Engineer: What is the target?

Analyst: A protein from Belliella with a thioredoxin-like fold, possibly just one domain of it. The site is a mostly helical surface with adjoining loops.

Engineer: The target sequence is MFLVVLLVSTFACTSQNTHKEEFGKLVDLLADQMSDEIEAVVIIPLENACSSCSQMTIVKLPRMEEIEKSSIHLIFTARSGKLIEETLTDAGLEDFQIQKDPKYEAWKMGMVDNNPSYYLLKGGKLIEKGGITFENVDEQLLKISKHLEKS

The starting minibinder is NEKRRFREELLEFMEEFFEIMKLMERMERLKGGKDFKFDEREFNKLMLRMFRRGKDSENYEELEKIFEKMMKYKDEIYQKYKRQQ

Predicted structure:
């Protein structure tokens, strides 16, 4: 009971302050790859405790239909560029915008942990940041897809 | 024929996967698992490859459910195995 209440309260307060801080991190990470067209960013760690969370995200991303691929930006983060290249070889993500983060910068900046992270953007602002777990991959990808279809 | 070959290769992959998971469970019980190594990086690579090859399958949704079960089972066994370390 108390843990659930505390978590909800913490998310509400952190969400207000974190949105500006997290958006700043996102701008720093994307740097010159930031674009007005980008309305979602998904960060996929490859050396994380929940490898199945990352793998199922990778497998299900190509099923996003009826979206403008220029509106979604994928970041693969790891300690090794070779691991990123090996993963992308069979990932089926050739049509997506992909940024490689072979120095694990996204993790170092606290933008991702053991799960992939997503960012929803609108009007140059961060609307929502969240995590993708093995249990909610379908739900989160649907949420991202619906966000990208809105105009 | 391509569909039959893919199904055969998928079955071989699944059989190998479950045999490895059974070995990991056995090594946990015997406390002799120090020499057994599960290459999660190689497993993840092979899994993506099988998914890519099965993309155009008539039973793609069933394939997805199979791999979700495999990944869930892997996580359960792997966590037990790592706790012995």
């Amino acid at each position: 009971m108390f843990l659930v209440v505390l978590l909800v309260s913490t998310f509400a307060c952190t969400s207000q302050n974190t949105h500006k801080e997290e958006f700043g991190k996102l701008v720093d990470l994307l740097a010159d790859q930031m674009s007005d067209e980008i309305e979602a960013v998904v960060i996929i760690p490859l050396e994380n405790a929940c490898s199945s969370c990352s793998q199922m995200t990778i497998v299900k991303l190509p099923r996003m239909e009826e979206i403008e691929k220029s509106s979604i930006h994928l970041i693969f983060t790891a300690r090794s560029g070779k691991l990123i290249e090996e993963t992308l070889t069979d990932a089926g993500l050739e049509d997506f915008q992909i940024q490689k983060d072979p120095k694990y910068e996204a993790w170092k900046m606290g933008m991702v942990d053991n799960n992939p992270s997503y960012y929803l953007l609108k009007g140059g602002k961060l609307i929502e940041k969240g995590g993708i777990t093995f249990e909610n991959v379908d739900e989160q990808l649907l949420k991202i897809s619906k966000h990208l279809e809105k105009s | 024929n391509e569909k039959r070959r893919f199904r055969e290769e998928l079955l071989e992959f699944m059989e190998e996967f479950f045999e490895i998971m059974k070995l990991m469970e056995r090594m946990e019980r015997l406390k002799g698992g120090k020499d057994f190594k599960f290459d999660e990086r190689e497993f993840n690579k092979l899994m993506l490859r099988m998914f890519r090859r099965g993309k155009d399958s008539e039973n793609y949704e069933e394939l997805e459910k199979i791999f979700e079960k495999m990944m869930k089972y892997k996580d359960e066994i792997y966590q037990k195995y790592k706790r012995q370390q």

How do they meet?

Analyst: Through the binder's second and third helices. All structures and outcomes here are model predictions, untested by experiment. Each round mutates the template, the best binder so far.

Engineer: Is binding lost with Asn44Tyr and Lys74Leu?

Analyst: Yes, predicted binding declines sharply, with no reliable placement. Asn44 lies against target Gln55, and Lys74 hydrogen-bonds to target Ser51. Larger or greasier side chains may suit this polar patch poorly.

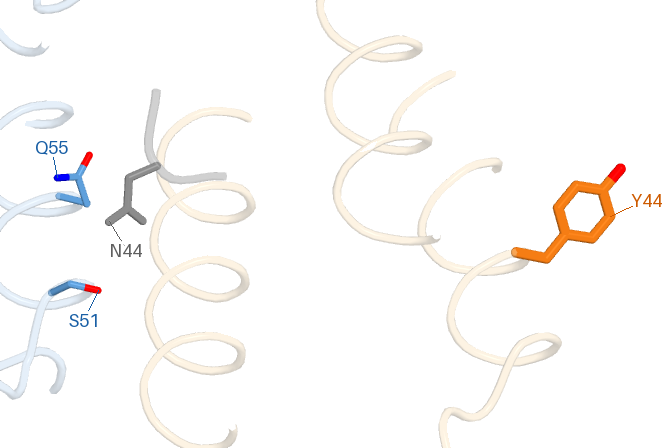
Asn44Tyr overlaid on the earlier pose near target Ser51 and Gln55, with the old side chain gray, the new orange and target residues blue. Only one of the repeated predictions is pictured each time, with dashes for its possible hydrogen bonds; only those that persist from model to model count as bonds in the text.

Engineer: Describe Glu40Gln, Arg49His, Phe51Glu and Lys72Ile.

Analyst: Decline, a steep predicted one, leaving the pose uncertain. The original residues meet target Ser51, Asp90, Val59 and Phe134, respectively. Losing Arg49's salt bridge or putting charge beside hydrophobic Val59 could each hurt.

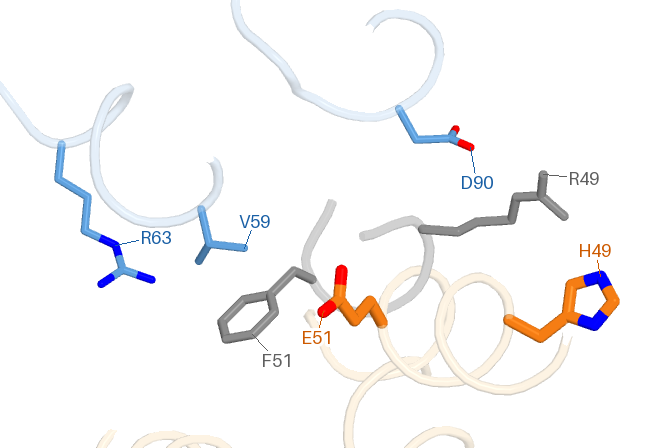
Phe51Glu and Arg49His overlaid on the earlier pose, with target Val59, Arg63 and Asp90.

Engineer: True or false: Lys45Val, Tyr60Phe, Met71Phe and Lys72His weaken binding.

Analyst: True, greatly, in the prediction, and no dependable pose emerges. Lys45 and Tyr60 only graze the target, while Met71 rests on target Ser52, Gln55 and Phe134, and Lys72 on Phe134. No single culprit can be identified.

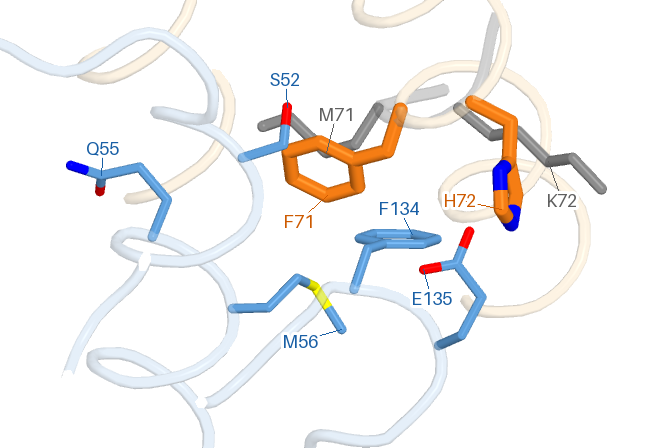
Met71Phe and Lys72His near target Ser52, Gln55, Met56 and Phe134.

Engineer: Does binding suffer with Arg52Gln, Tyr60Arg, Glu64Gln and Lys74Thr?

Analyst: Yes, it is predicted to fall heavily, without a settled pose. Neutral Gln64 cannot keep glutamate's salt bridges to target Lys60 and Arg63, and the binder's new Arg60 may repel that positive patch.

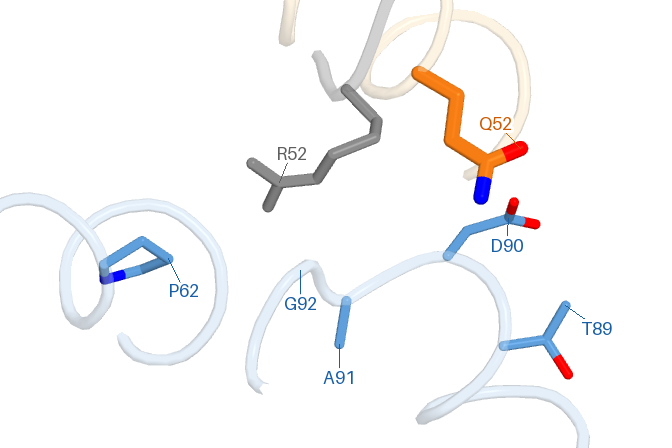
Arg52Gln overlaid on the earlier pose, near target Thr89, Asp90 and Gly92.

Engineer: A verdict on Met47Leu, Phe51Gly, Tyr60Glu and Glu62Leu?

Analyst: Decline, large in the model, which cannot place the binder with confidence. Met47 and Phe51 both cover target Val59. Glycine offers no side chain there and may also loosen the helix.

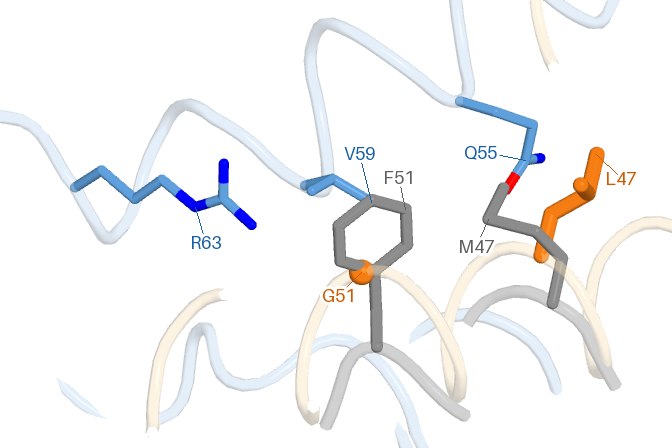
Met47Leu and Phe51Gly near target Gln55, Val59 and Arg63.

Engineer: True or false: the Arg49Glu and Glu68Lys variant binds less tightly than the template.

Analyst: True, far less as predicted, with no trustworthy pose. Arg49 pairs with target Asp90, and Glu68 with target Lys60. Reversing both charges probably turns attraction into repulsion.

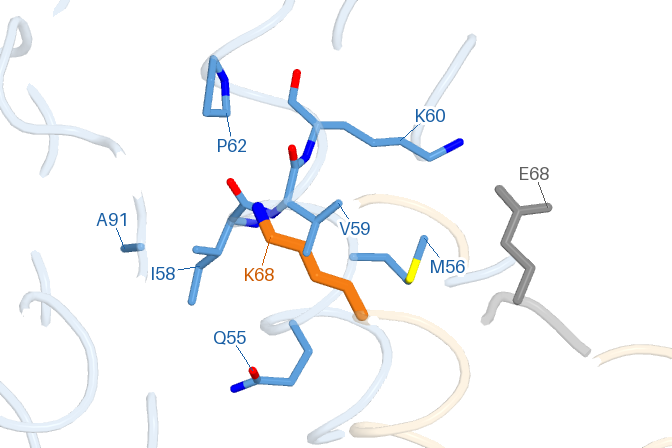
Glu68Lys overlaid on the earlier pose, near target Met56, Val59 and Lys60.

Engineer: Is binding lost with Asn44Thr, Arg49Lys, Arg52Leu and Glu68Leu?

Analyst: Yes, the computed decline is severe and the placement unresolved. Lys49 keeps its charge, but Leu68 cannot pair with target Lys60, and Leu52 puts a greasy group near target Asp90. Either might contribute.

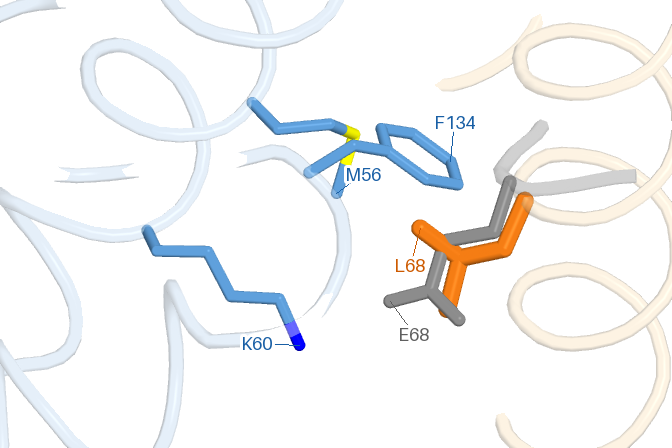
Glu68Leu with target Met56, Lys60 and Phe134.

Engineer: Sum up Phe51Ala and Lys55Arg.

Analyst: Improvement, and a large predicted one. Ala51 still touches target Val59. Lys55 has no steady contact, whereas Arg55 hydrogen-bonds to Val59's backbone and leans on target Pro62. Trimming the ring may make room for arginine, though neither mutation is isolated. This becomes the template.

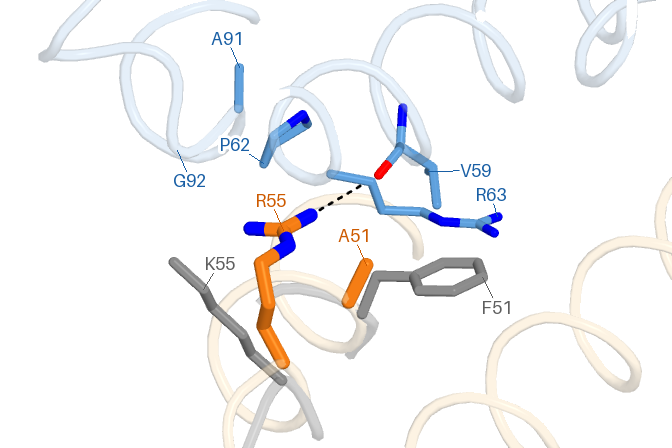
Lys55Arg and Phe51Ala near target Val59, Pro62 and Arg63.

Engineer: True or false: Arg41Gln and Glu76Arg loosen binding.

Analyst: False; predicted binding is roughly equal. Gln41 still meets target Leu83 but gives up the salt bridge to target Glu86, which therefore seems dispensable. Position 76 has no steady contact either way. The template stays.

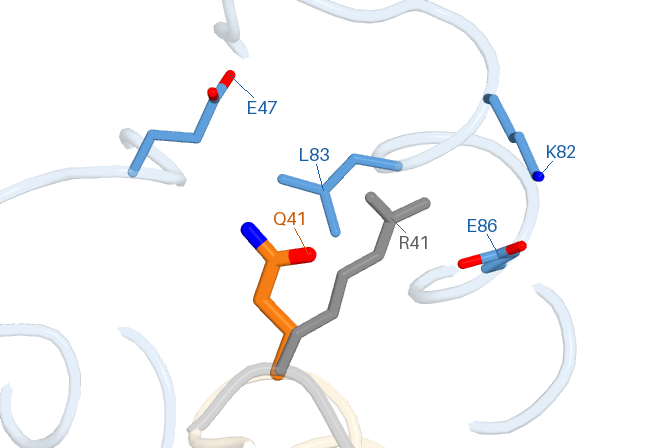
Arg41Gln near target Leu83 and Glu86.

Engineer: Do Gly54Ala and Met71Phe cost binding?

Analyst: Yes, predicted binding drops steeply, and no pose is convincing. Gly54 has no steady target contact, while Met71 sits against target Ser52, Gln55 and Phe134. Both replacements add bulk, but the contacts don't reveal which matters.

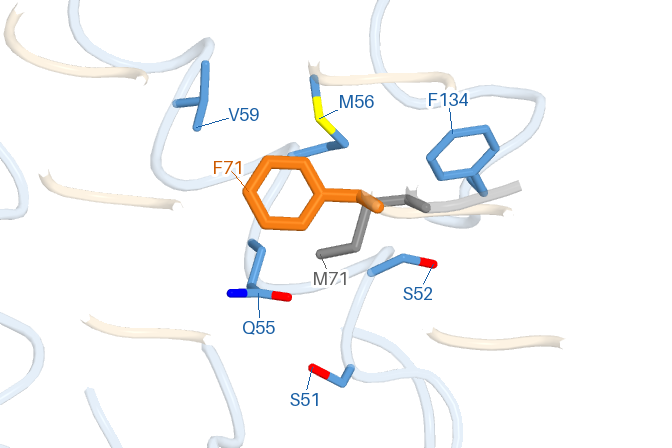
Met71Phe near target Ser52, Gln55, Met56 and Phe134.

Engineer: Your word for Arg41Gln, Lys45Arg, Leu46Val and Met71Phe?

Analyst: Improvement, by prediction. Phe71 keeps methionine's partners, adds target Met56 and makes a backbone hydrogen bond to target Ser52. Gln41 and Arg45 touch target Leu83 and Glu86 without the former salt bridges, and Val46 has no steady contact.

The ring plausibly fills the hydrophobic patch better, though credit is shared. Since it fits here, Gly54Ala becomes the likelier suspect in the previous round. All four mutations enter the template.

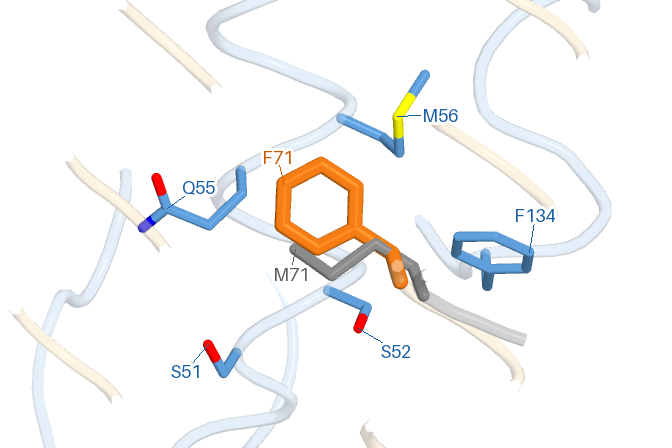
Met71Phe with target Ser51, Ser52, Gln55, Met56 and Phe134.

Engineer: True or false: Arg52Met, Tyr60Val, Glu64Tyr and Lys72Glu reduce binding.

Analyst: True, the modelled loss is large, and the pose shifts. Met52 touches target Thr87, abandoning arginine's bonds to target Glu94 and the Thr89 backbone. Tyr64 leaves target Lys60 for Gln55, Met56 and Phe134, and Glu72 sits near the like-charged target Glu135. Arg49 also loses its salt bridge. New packing apparently cannot replace these polar anchors.

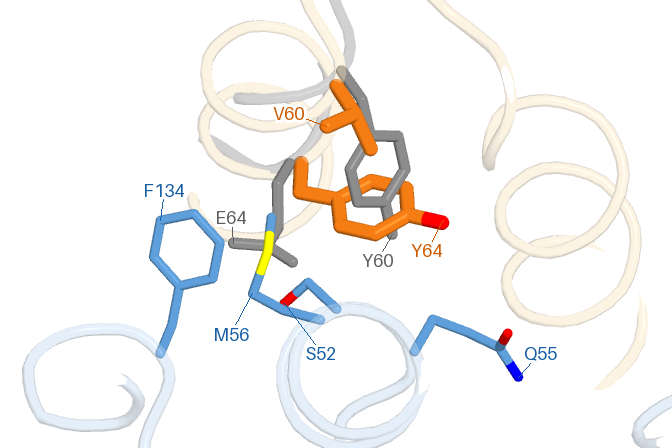
Glu64Tyr and Tyr60Val near target Gln55, Met56 and Phe134, with the old binder overlaid on the new pose.

Engineer: Is binding lost with Asp39Leu and Phe67Ile?

Analyst: No, the prediction is a gain. Position 39 has no steady contact, and position 67 only brushes target Met56, before and after. Glu64 loses its salt bridge to target Lys60, but it and Glu68 no longer crowd the negative target Asp138. That relief might help, though direct contacts explain little. Both mutations carry forward.

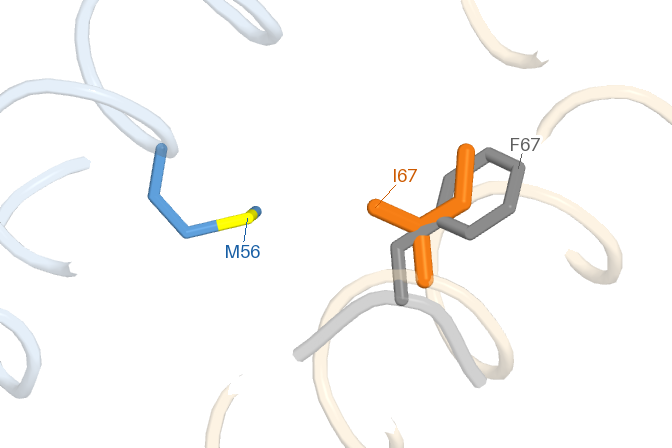
Phe67Ile beside target Met56.

Engineer: What change comes from Glu64Leu and Glu76Arg?

Analyst: None, to speak of, in predicted binding. Leu64 rests on target Arg63 without glutamate's salt bridge, which the binder's Glu61 takes over, perhaps compensating. Arg55 loses its backbone bond, and Arg76 makes no steady contact. The template is unchanged.

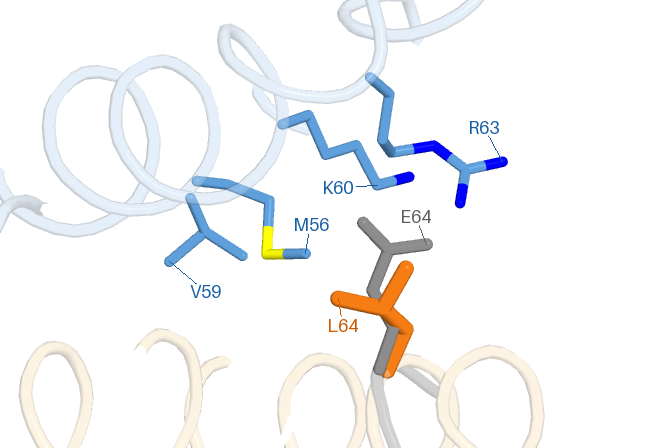
Glu64Leu near target Lys60 and Arg63.

Engineer: True or false: Ala51Leu, Arg55Lys, Lys72Glu and Lys74Ile give a weaker binder.

Analyst: True, much weaker in the model, with no credible placement. Leu51 restores bulk beside target Val59, Lys55 replaces the arginine bonded to its backbone, and Ile74 cannot hydrogen-bond to target Ser52. Glu72 may again repel target Glu135. Any of these could contribute.

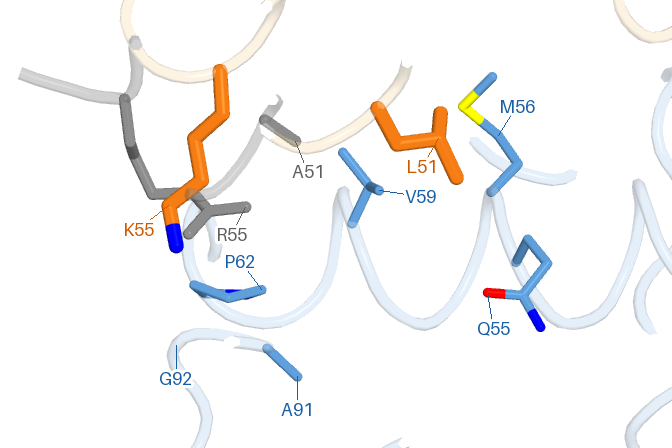
Arg55Lys and Ala51Leu near target Val59 and Pro62.

Engineer: Does binding fall with Arg52Lys, Tyr60Gln, Glu68Asn and Phe71Ile?

Analyst: Yes, a large fall is predicted. Lys52 keeps the salt bridge to target Glu94 but not the bond to target Thr89's backbone. Shorter Asn68 only skims target Met56 and Phe134, Ile71 loses target Gln55, and position 60 stays peripheral. Shape and reach seem to matter alongside charge.

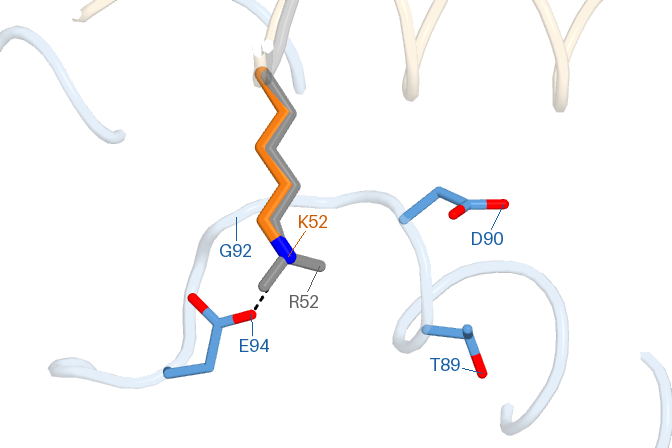
Arg52Lys with target Thr89, Asp90, Gly92 and Glu94.

Engineer: A verdict on Gln41Arg, Tyr60Asp, Glu64Leu and Lys72Arg?

Analyst: Decline, according to the prediction. Arg41 regains target Glu86, Asp60 pairs with target Arg63 as Leu64 gives up that bridge, and Arg72 stays on target Phe134. Arg55 trades the backbone of target Val59 for that of Gly92. The contacts don't clearly explain the loss, but new salt bridges evidently guarantee nothing.

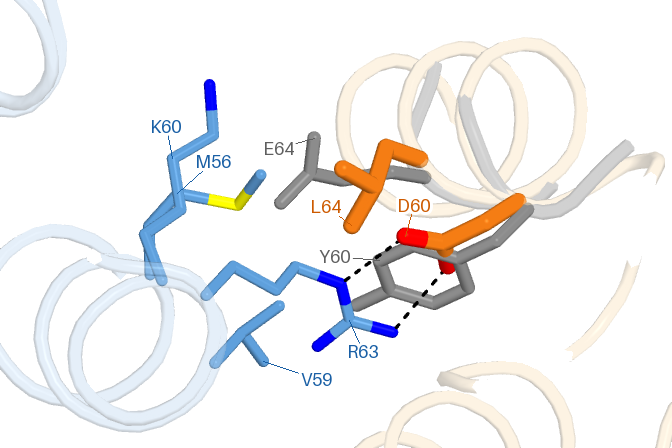
Glu64Leu and Tyr60Asp near target Val59, Lys60 and Arg63.

Engineer: True or false: Lys72Arg and Tyr81Phe weaken binding.

Analyst: False; computed binding is about level. Arg72 stays on target Phe134 and adds a salt bridge to target Glu135. Possibly offsetting that, Glu68 leaves Phe134 and nears target Asp138. Position 81 has no steady contact. The template stands.

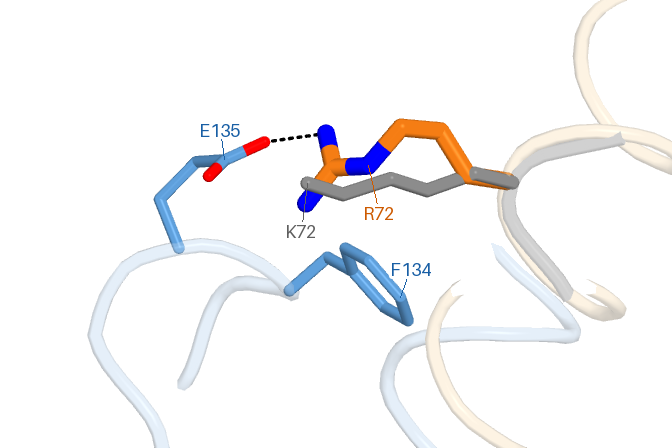
Lys72Arg with target Phe134 and Glu135.

Engineer: Which design comes out best?

Analyst: The one carrying Asp39Leu, Arg41Gln, Lys45Arg, Leu46Val, Phe51Ala, Lys55Arg, Phe67Ile and Met71Phe. It is predicted to bind far better than the start, with a confidently modelled interface.

Its sequence is NEKRRFREELLEFMEEFFEIMKLMERMERLKGGKDFKFLEQEFNRVMLRMARRGRDSENYEELEKIIEKMFKYKDEIYQKYKRQQ

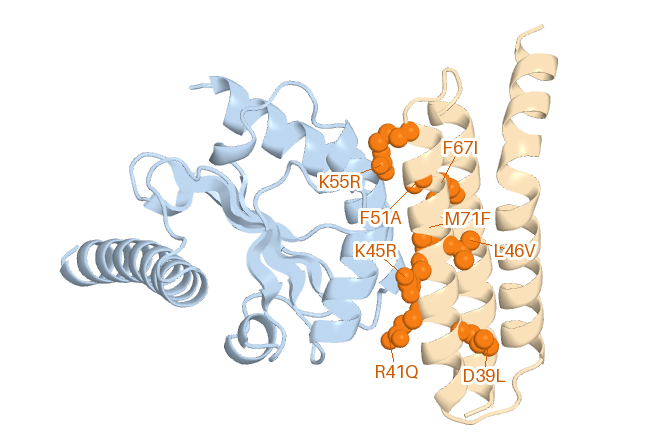
The final complex, with the target pale blue, the binder pale orange and side chains that differ from the start as orange spheres.

Engineer: What does this target want from a binder?

Analyst: The predictions favor hydrophobic contacts ringed by polar anchors, though grouped mutations make each preference an inference. On the second helix, that means Leu48 against target Ile58, and a small Ala51 on target Val59, with Arg55 reaching that residue's backbone. Arg49 and Arg52 complement target Asp90 and Glu94, while Asn44 bonds to target Ser51.

On the third helix, they favor aromatic Phe71 and the long Glu68 against target Met56 and Phe134, a positive residue at 72, and polar Lys74 and Asp75 at target Ser52. Salt bridges from binder positions 41 and 64 look negotiable.

They disfavor reversing the charges at 49, 68 or 72, replacing the arginines at 52 and 55, stripping polarity from 74 and, tentatively, enlarging Gly54.